# Substitutions in a minibinder against the Entamoeba histolytica histidine triad nucleotide-binding protein

The surface this binder covered on the Entamoeba histolytica histidine triad nucleotide-binding protein ran from a hydrophobic patch near the N-terminus, across a loop offering hydrogen bonds, to a pair of histidines. All structures and binding outcomes described here were predicted by computation, and none was measured.

Target sequence: MADSCIFCKIAQKQIPSTIVYEDDEIFAFKDINPIAPIHILVIPKQHIASLNEITEENEAFIGKVLYKVSLIGKKECPEGYRVVNNIGEDAGQTVKHIHFHILGGKKLAWDKL

Starting binder, 80 residues: GYEAEYRRYMRQLREIERKARRMIRESSDVREAIASAAWMLASLYENVSQMMPRNPRAGEVPRRTERFLAWLERLLAANQ

The two are predicted to dock like this:
Amino acid sequence: MADSCIFCKIAQKQIPSTIVYEDDEIFAFKDINPIAPIHILVIPKQHIASLNEITEENEAFIGKVLYKVSLIGKKECPEGYRVVNNIGEDAGQTVKHIHFHILGGKKLAWDKL
Amino acid sequence: GYEAEYRRYMRQLREIERKARRMIRESSDVREAIASAAWMLASLYENVSQMMPRNPRAGEVPRRTERFLAWLERLLAANQ
């Protein structure tokens, strides 16, 4: 669908990435410029631009995505992790495809807000 | 301090831009190279606020980088 979307291309393996987890609905890969010892991006394979696009018709799907985020986060960061989803320009969203950052492997300061 | 953080960020940007231009110039698959370059820059740009969380310049993107990103997006769309 979004033939210029780089995250769609990553999920279709048209752009190389270090894959952490993959199933029919979800693709998880390492951020190429990590800011913590563990920095993973979890994306739906379906192209959805942001959480602003979620409606009652697909709310269950986003719940499934977040469940998978928790499974990956628990596995990769047993001491704890932070989940970040940036929406819009003020939050620094650069790629218009929903992605959840999993950050961990160190103590994370609250002052990064 | 803040100035040192910003200088590190600017160095990373310049390095990625140079690498991206080389990848596009040398690649046998221009579409993959353009998309990989866009991914590298998008990643760094989005992560800047977490890299220097209290830096007043954390949200700045140099105009040349904005133009470079826009150019990559246009090339990617044109080469599908």

The binder's second helix formed the starting interface. Its W39 lay against target I6, F7, I10, F29, D31, I32 and L41. Its S43 hydrogen-bonded to target D31 and N33, and its E46 to target N86, H99 and H101. Each design was made from the incumbent, the best binder so far, and compared with it.

## Design 1: A to S at position 42, N to A at position 47

Binder A42 had rested on target T94, while N47 had hydrogen-bonded to target D31 and the N33 backbone and touched I35. With both replaced, the design ranked lower, and the start remained the incumbent. Both new residues only grazed the target. Lost hydrogen bonds or a poorly placed hydroxyl could have been responsible.

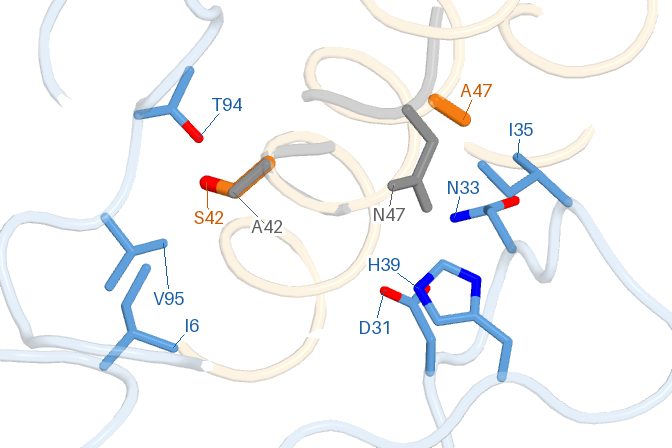
Positions 47 (N to A) and 42 (A to S) near target D31, N33, I35 and T94, with old side chains gray, new ones orange and target residues blue. Dashes in these pictures mark polar contacts in a single prediction; the description keeps to bonds found in a majority of the models.

## Design 2: E to R at position 32, S to F at position 36, W to F at position 39

Binder E32 had touched target P16, S36 had grazed target I15 and P16, and W39 had covered the hydrophobic patch. These substitutions were predicted to weaken binding and were dropped. R32 still met target P16, and F36 contacted target I15, P16 and I32. However, F39 lost target I6, D31 and L41, suggesting that added packing nearby could not compensate.

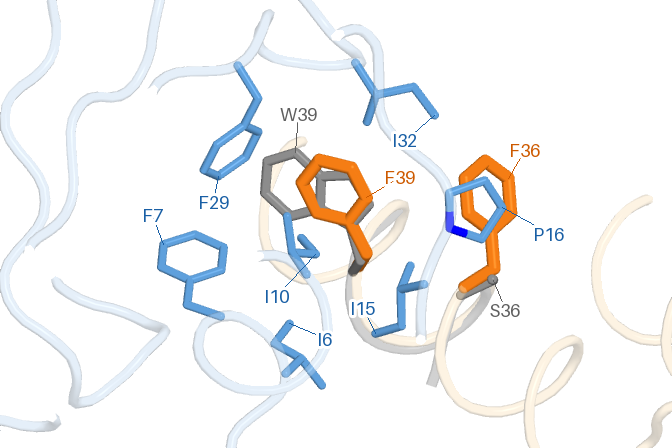
Positions 39 (W to F) and 36 (S to F) among target F7, I10, I15, P16, F29 and I32.

## Design 3: Q to R at position 12, A to L at position 35, N to A at position 47

Binder Q12 had lacked a steady contact, A35 had touched target I15, and N47 had bonded to target D31 and N33. This combination ranked higher and became the incumbent. R12 hydrogen-bonded to target N33, and L35 spanned target K9 and I15. A47 again gave up its hydrogen bonds, so these appeared dispensable in this setting.

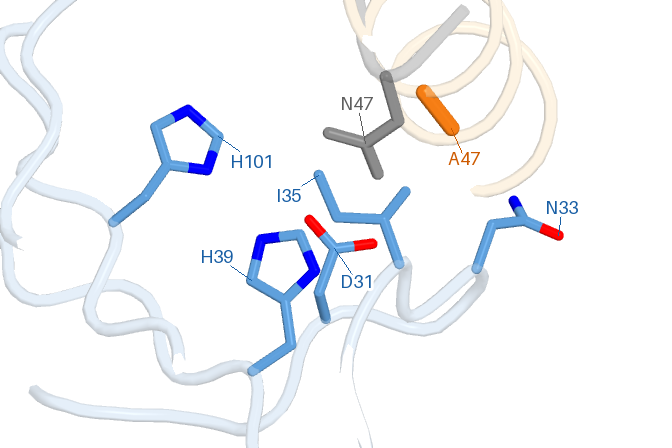
N to A at position 47, beside target D31, N33 and I35.

## Design 4: L to E at position 35, M to L at position 40, S to K at position 43

Binder L35 had covered target K9 and I15, M40 had contacted target I32 and N33, and S43 had bonded to target D31 and N33. The result was expected to be a far weaker binder and was discarded. No reliable binding position emerged, leaving its contacts unknown. Lysine may have been too long for the serine's site.

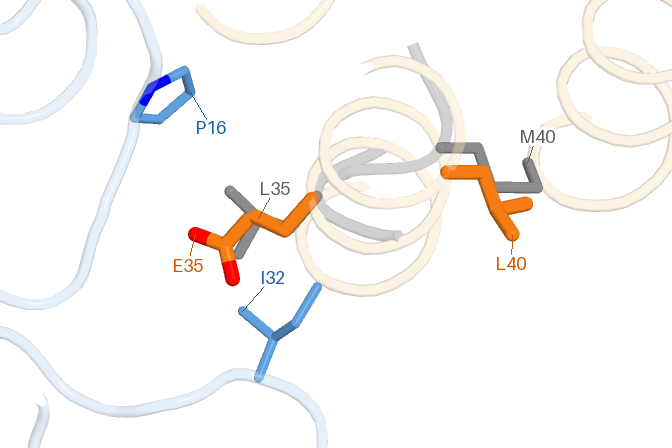
Positions 35 (L to E) and 40 (M to L) near target P16 and I32, with the old binder superimposed on the new pose.

## Design 5: I to T at position 16, L to Q at position 35

Binder I16 had brushed target N33, and L35 had lain against target K9 and I15. The more polar pair ranked below the incumbent. T16 had no stable contact, while Q35 kept both of leucine's partners. An amide probably suited target I15 less well, although threonine could also have destabilized the binder's first helix.

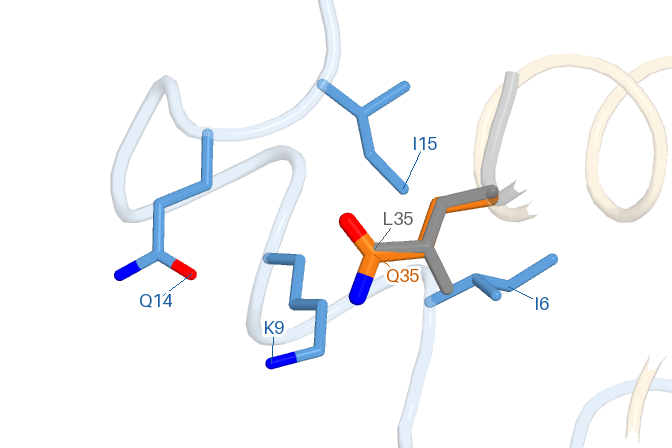
L to Q at position 35, beside target K9 and I15.

## Design 6: R to S at position 12, L to A at position 35

Binder R12 had supplied a hydrogen bond to target N33, and L35 had contacted target K9 and I15. Shortening both was predicted to weaken binding, so the incumbent stayed. S12 lost the bond, and A35 met the same partners with less hydrophobic surface. Either change could have accounted for the decline.

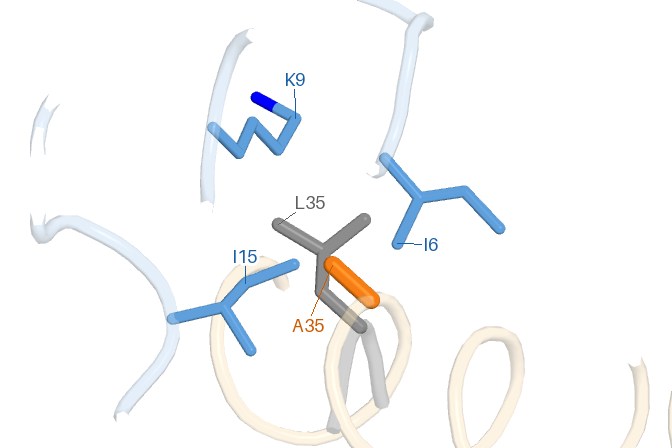
L to A at position 35, with target I6, K9 and I15.

## Design 7: E to Q at position 32, Q to M at position 50, E to K at position 66

Binder E32 had touched target P16, and Q50 had met target I35 and bonded to the A91 backbone. Binder E66 had no steady partner. The design ranked higher, and all three substitutions were carried forward. Q32 hydrogen-bonded to the target's Q14 backbone, M50 lay against target I35 and H101, and K66 formed a salt bridge with target E89. Better packing and charge pairing may both have contributed.

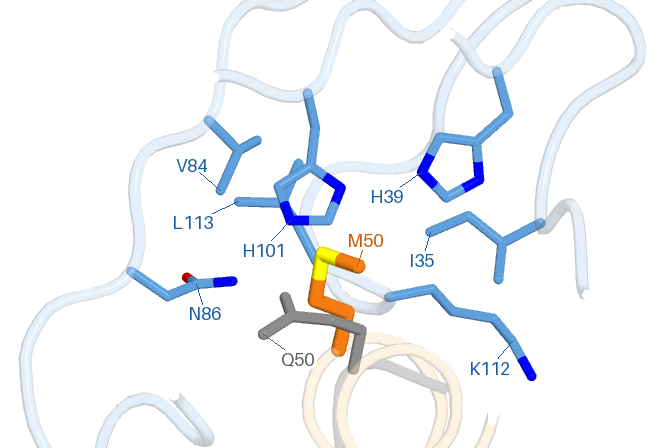
Q to M at position 50, among target I35, H101 and L113.

## Design 8: E to G at position 15, L to Y at position 44

Binder E15 had made no lasting contact, and L44 had leaned on target N33. Expected to be a stronger binder, this variant became the incumbent. Y44 kept the contact with target N33, and G15 made none. Binder Q32 lost its hydrogen bond, and the contacts did not explain the gain.

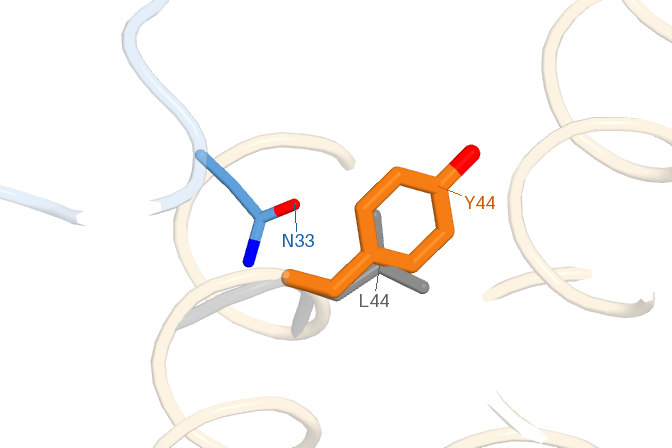
L to Y at position 44, next to target N33.

## Design 9: A to M at position 38

Binder A38, on the second helix, had only skimmed target I6. The substitution ranked lower and was set aside. M38 likewise skimmed that residue, while binder Y45 lost target G92 and T94, and binder K66 lost its salt bridge. The longer side chain may have shifted the binder without adding useful packing.

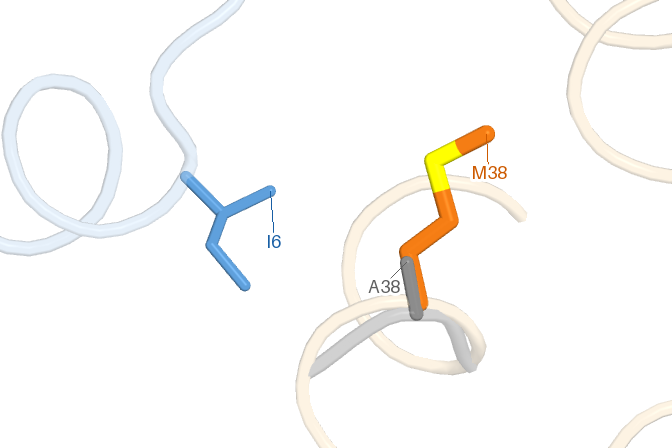
A to M at position 38, next to target I6.

## Design 10: W to Y at position 39, P to A at position 53

Binder W39 had spanned the hydrophobic patch, and P53, in a loop, had touched target L113. Replacing them was predicted to weaken binding, and neither change was kept. Y39 hydrogen-bonded to the target's I32 backbone but lost target I15, D31 and L41, while A53 had no steady contact. Reduced packing at either site was a plausible cause.

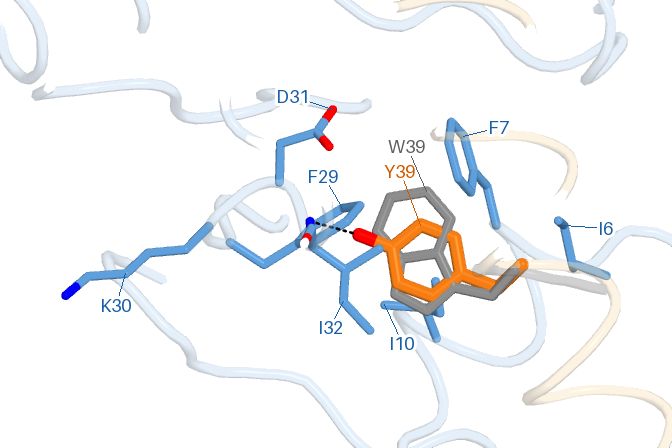
W to Y at position 39, among target I6, F7, I10, F29 and I32.

## Design 11: G to S at position 1, E to Q at position 5, S to Y at position 36

Binder G1 had lacked a partner, E5 had grazed target K112, and S36 had grazed target I15 and P16. This design ranked far below the incumbent. S1 and Q5 made no steady contacts, and Y36 pressed on target I15. Binder W39 lost target D31 and L41, and S43 lost its bond to the target's N33 backbone, suggesting that the tyrosine displaced the helix.

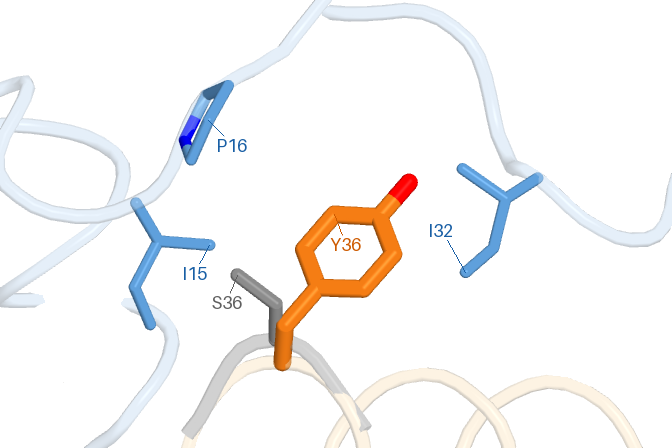
S to Y at position 36, near target I15, P16 and I32.

## Design 12: S to Y at position 43, L to N at position 69

Binder S43 had hydrogen-bonded to target D31 and N33, and L69 had lightly touched target T94. Predicted binding became far weaker, and the incumbent stood. The binder could not be placed with confidence. As in design 4, a large residue at 43 may not have fitted, though N69 could also have disturbed the binder's third helix.

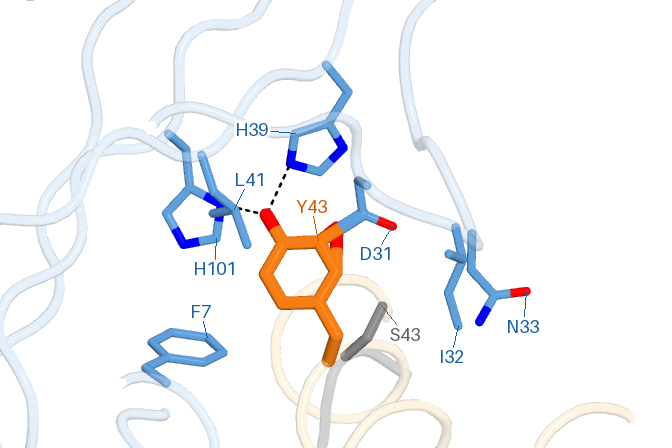
S to Y at position 43, with target D31, N33, H39 and H101.

## Design 13: R to Y at position 12, Q to M at position 32, P to Y at position 53

Binder R12 had bonded to target N33, Q32 had brushed target Q14 through P16, and P53 had touched target L113. The variant ranked far lower and was dropped. M32 met target Q14 and P16, and Y53 lay along target W110 through L113, hydrogen-bonding to the backbone. Yet Y12 lost its bond, and binder M40, S43 and Y45 lost packing. Gains at the edge may have come at the center's expense.

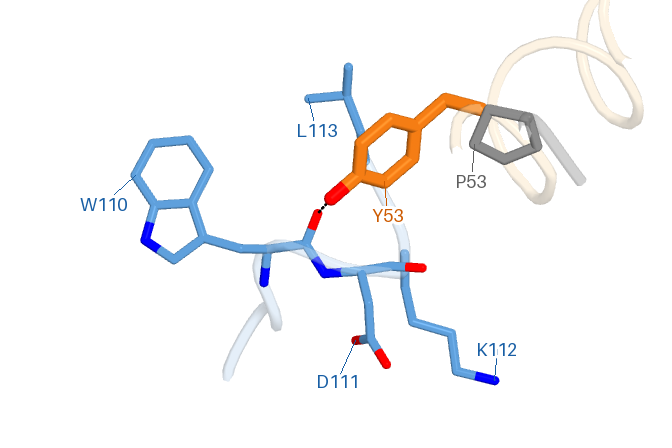
P to Y at position 53, beside target W110, D111, K112 and L113.

## Design 14: S to W at position 36, W to L at position 39

Binder S36 had skimmed target I15 and P16, beside the patch that W39 covered. This pair was expected to make a far weaker binder and was not retained. W36 reached target P16, but L39 held only target I6, I10 and I32, and binder Y45 lost target G92 and T94. Poorer coverage of the patch and crowding at 36 were both possible causes.

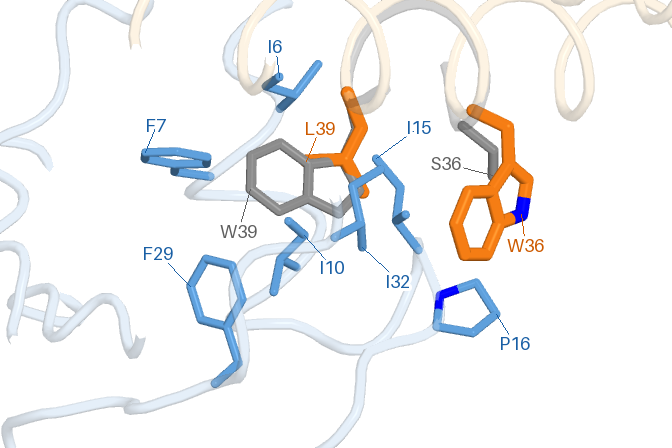
Positions 39 (W to L) and 36 (S to W) among target I6, F7, I10, P16, F29 and I32.

## Design 15: I to L at position 16, A to M at position 38

Binder I16 and A38 had made glancing contacts with target N33 and I6, respectively. The design ranked slightly higher and became the incumbent. L16 still only brushed target N33, but M38 now settled against target I6. Since M38 alone had ranked lower, leucine apparently made the difference, perhaps by adjusting how the binder's helices packed.

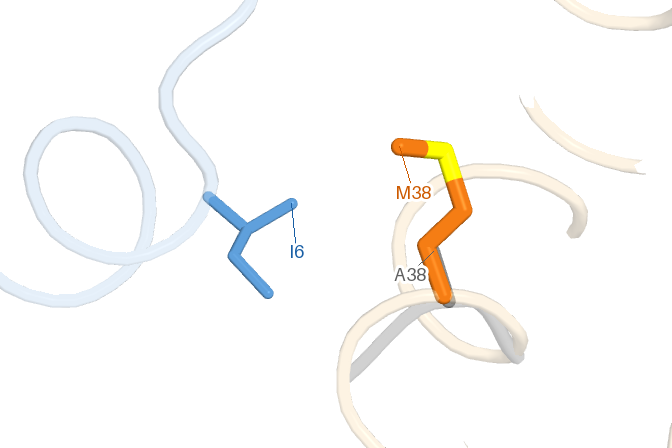
A to M at position 38, alongside target I6.

## Design 16: S to H at position 36, V to I at position 61

Binder S36 had grazed target I15 and P16, and V61 had no steady target contact. The ranking was essentially unchanged, so the incumbent stayed. H36 lightly touched target I15, P16 and I32, and I61 gained no partner. Histidine may have been easier to accommodate than the larger rings tried at 36.

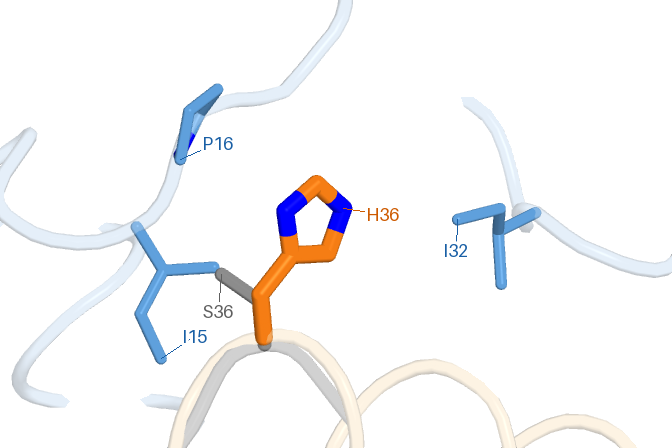
S to H at position 36, near target I15, P16 and I32.

## Design 17: P to K at position 62

Binder P62 had sat in the third helix without a stable target contact. Its replacement was predicted to strengthen binding and was kept. K62 made no steady contact either, but binder A42 now rested on target T94, and binder Y45 left that residue and hydrogen-bonded to target E89. Proline disrupts helical hydrogen bonding, so removing it may have helped indirectly through the fold.

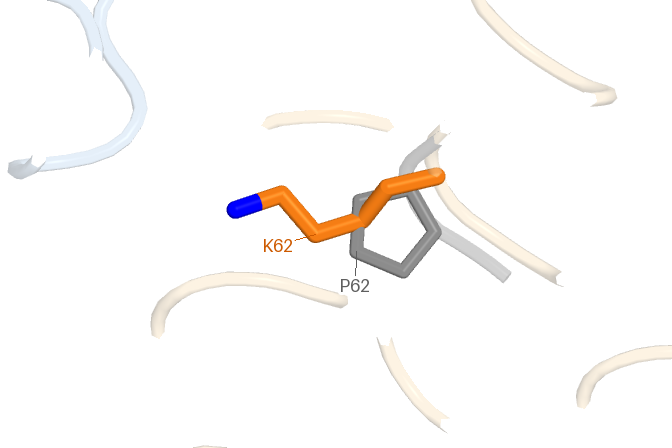
P to K at position 62, with no target residue near enough to draw.

## Design 18: W to M at position 39, Y to R at position 45

Binder W39 had covered the hydrophobic patch, while Y45 had bonded to target E89 and touched G92. The design ranked about level with the incumbent and did not replace it. M39 retained only target I6, F7, I10 and I15. R45 hydrogen-bonded to target T94 and formed a salt bridge with target E89, which binder K66 released. These polar contacts may have offset the reduced packing.

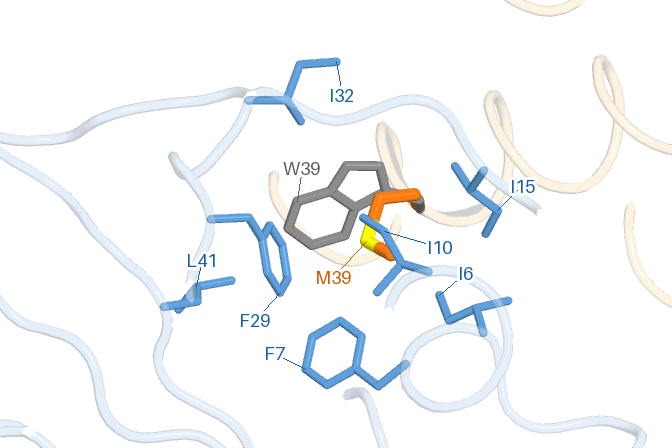
W to M at position 39, among target I6, F7, I10, I15, F29, I32 and L41.

## The final binder and what the predictions favored

Design 17 was the best overall and ranked far above the start.

Final sequence: GYEAEYRRYMRRLRGLERKARRMIRESSDVRQAILSAMWMLASYYEAVSMMMPRNPRAGEVKRRTKRFLAWLERLLAANQ

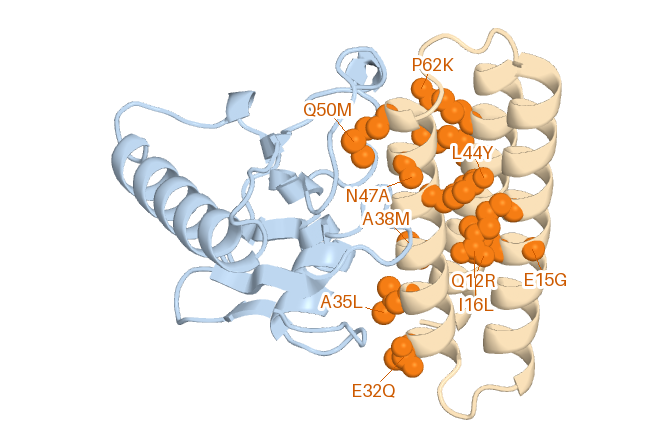
The final complex, with the target pale blue, the binder pale orange and side chains that differ from the start as orange spheres.

The predictions favored a helix with broad hydrophobic coverage at position 39, a small hydrogen-bonding residue at 43 facing target D31 and N33, and glutamate at 46 facing target H99 and H101, although that position was never varied. Tryptophan covered the patch most fully, and methionine held level when accompanied by binder R45.

Around this center, higher-ranking binders carried R12 to bond with target N33, L35 against target K9 and I15, M50 against target I35 and H101, and K66 opposite target E89. They also carried Y44 with G15, and M38 with L16. All of these arrived in groups, so their individual value remained uncertain. Only replacing the helical proline at 62 was favored as a lone substitution.

The predictions disfavored designs with large residues at 43, with F, Y or W at 36, with F, Y or L at 39, or with polar residues at 35, though these too came with other substitutions. Added contacts at the edge did not rescue designs that loosened the center.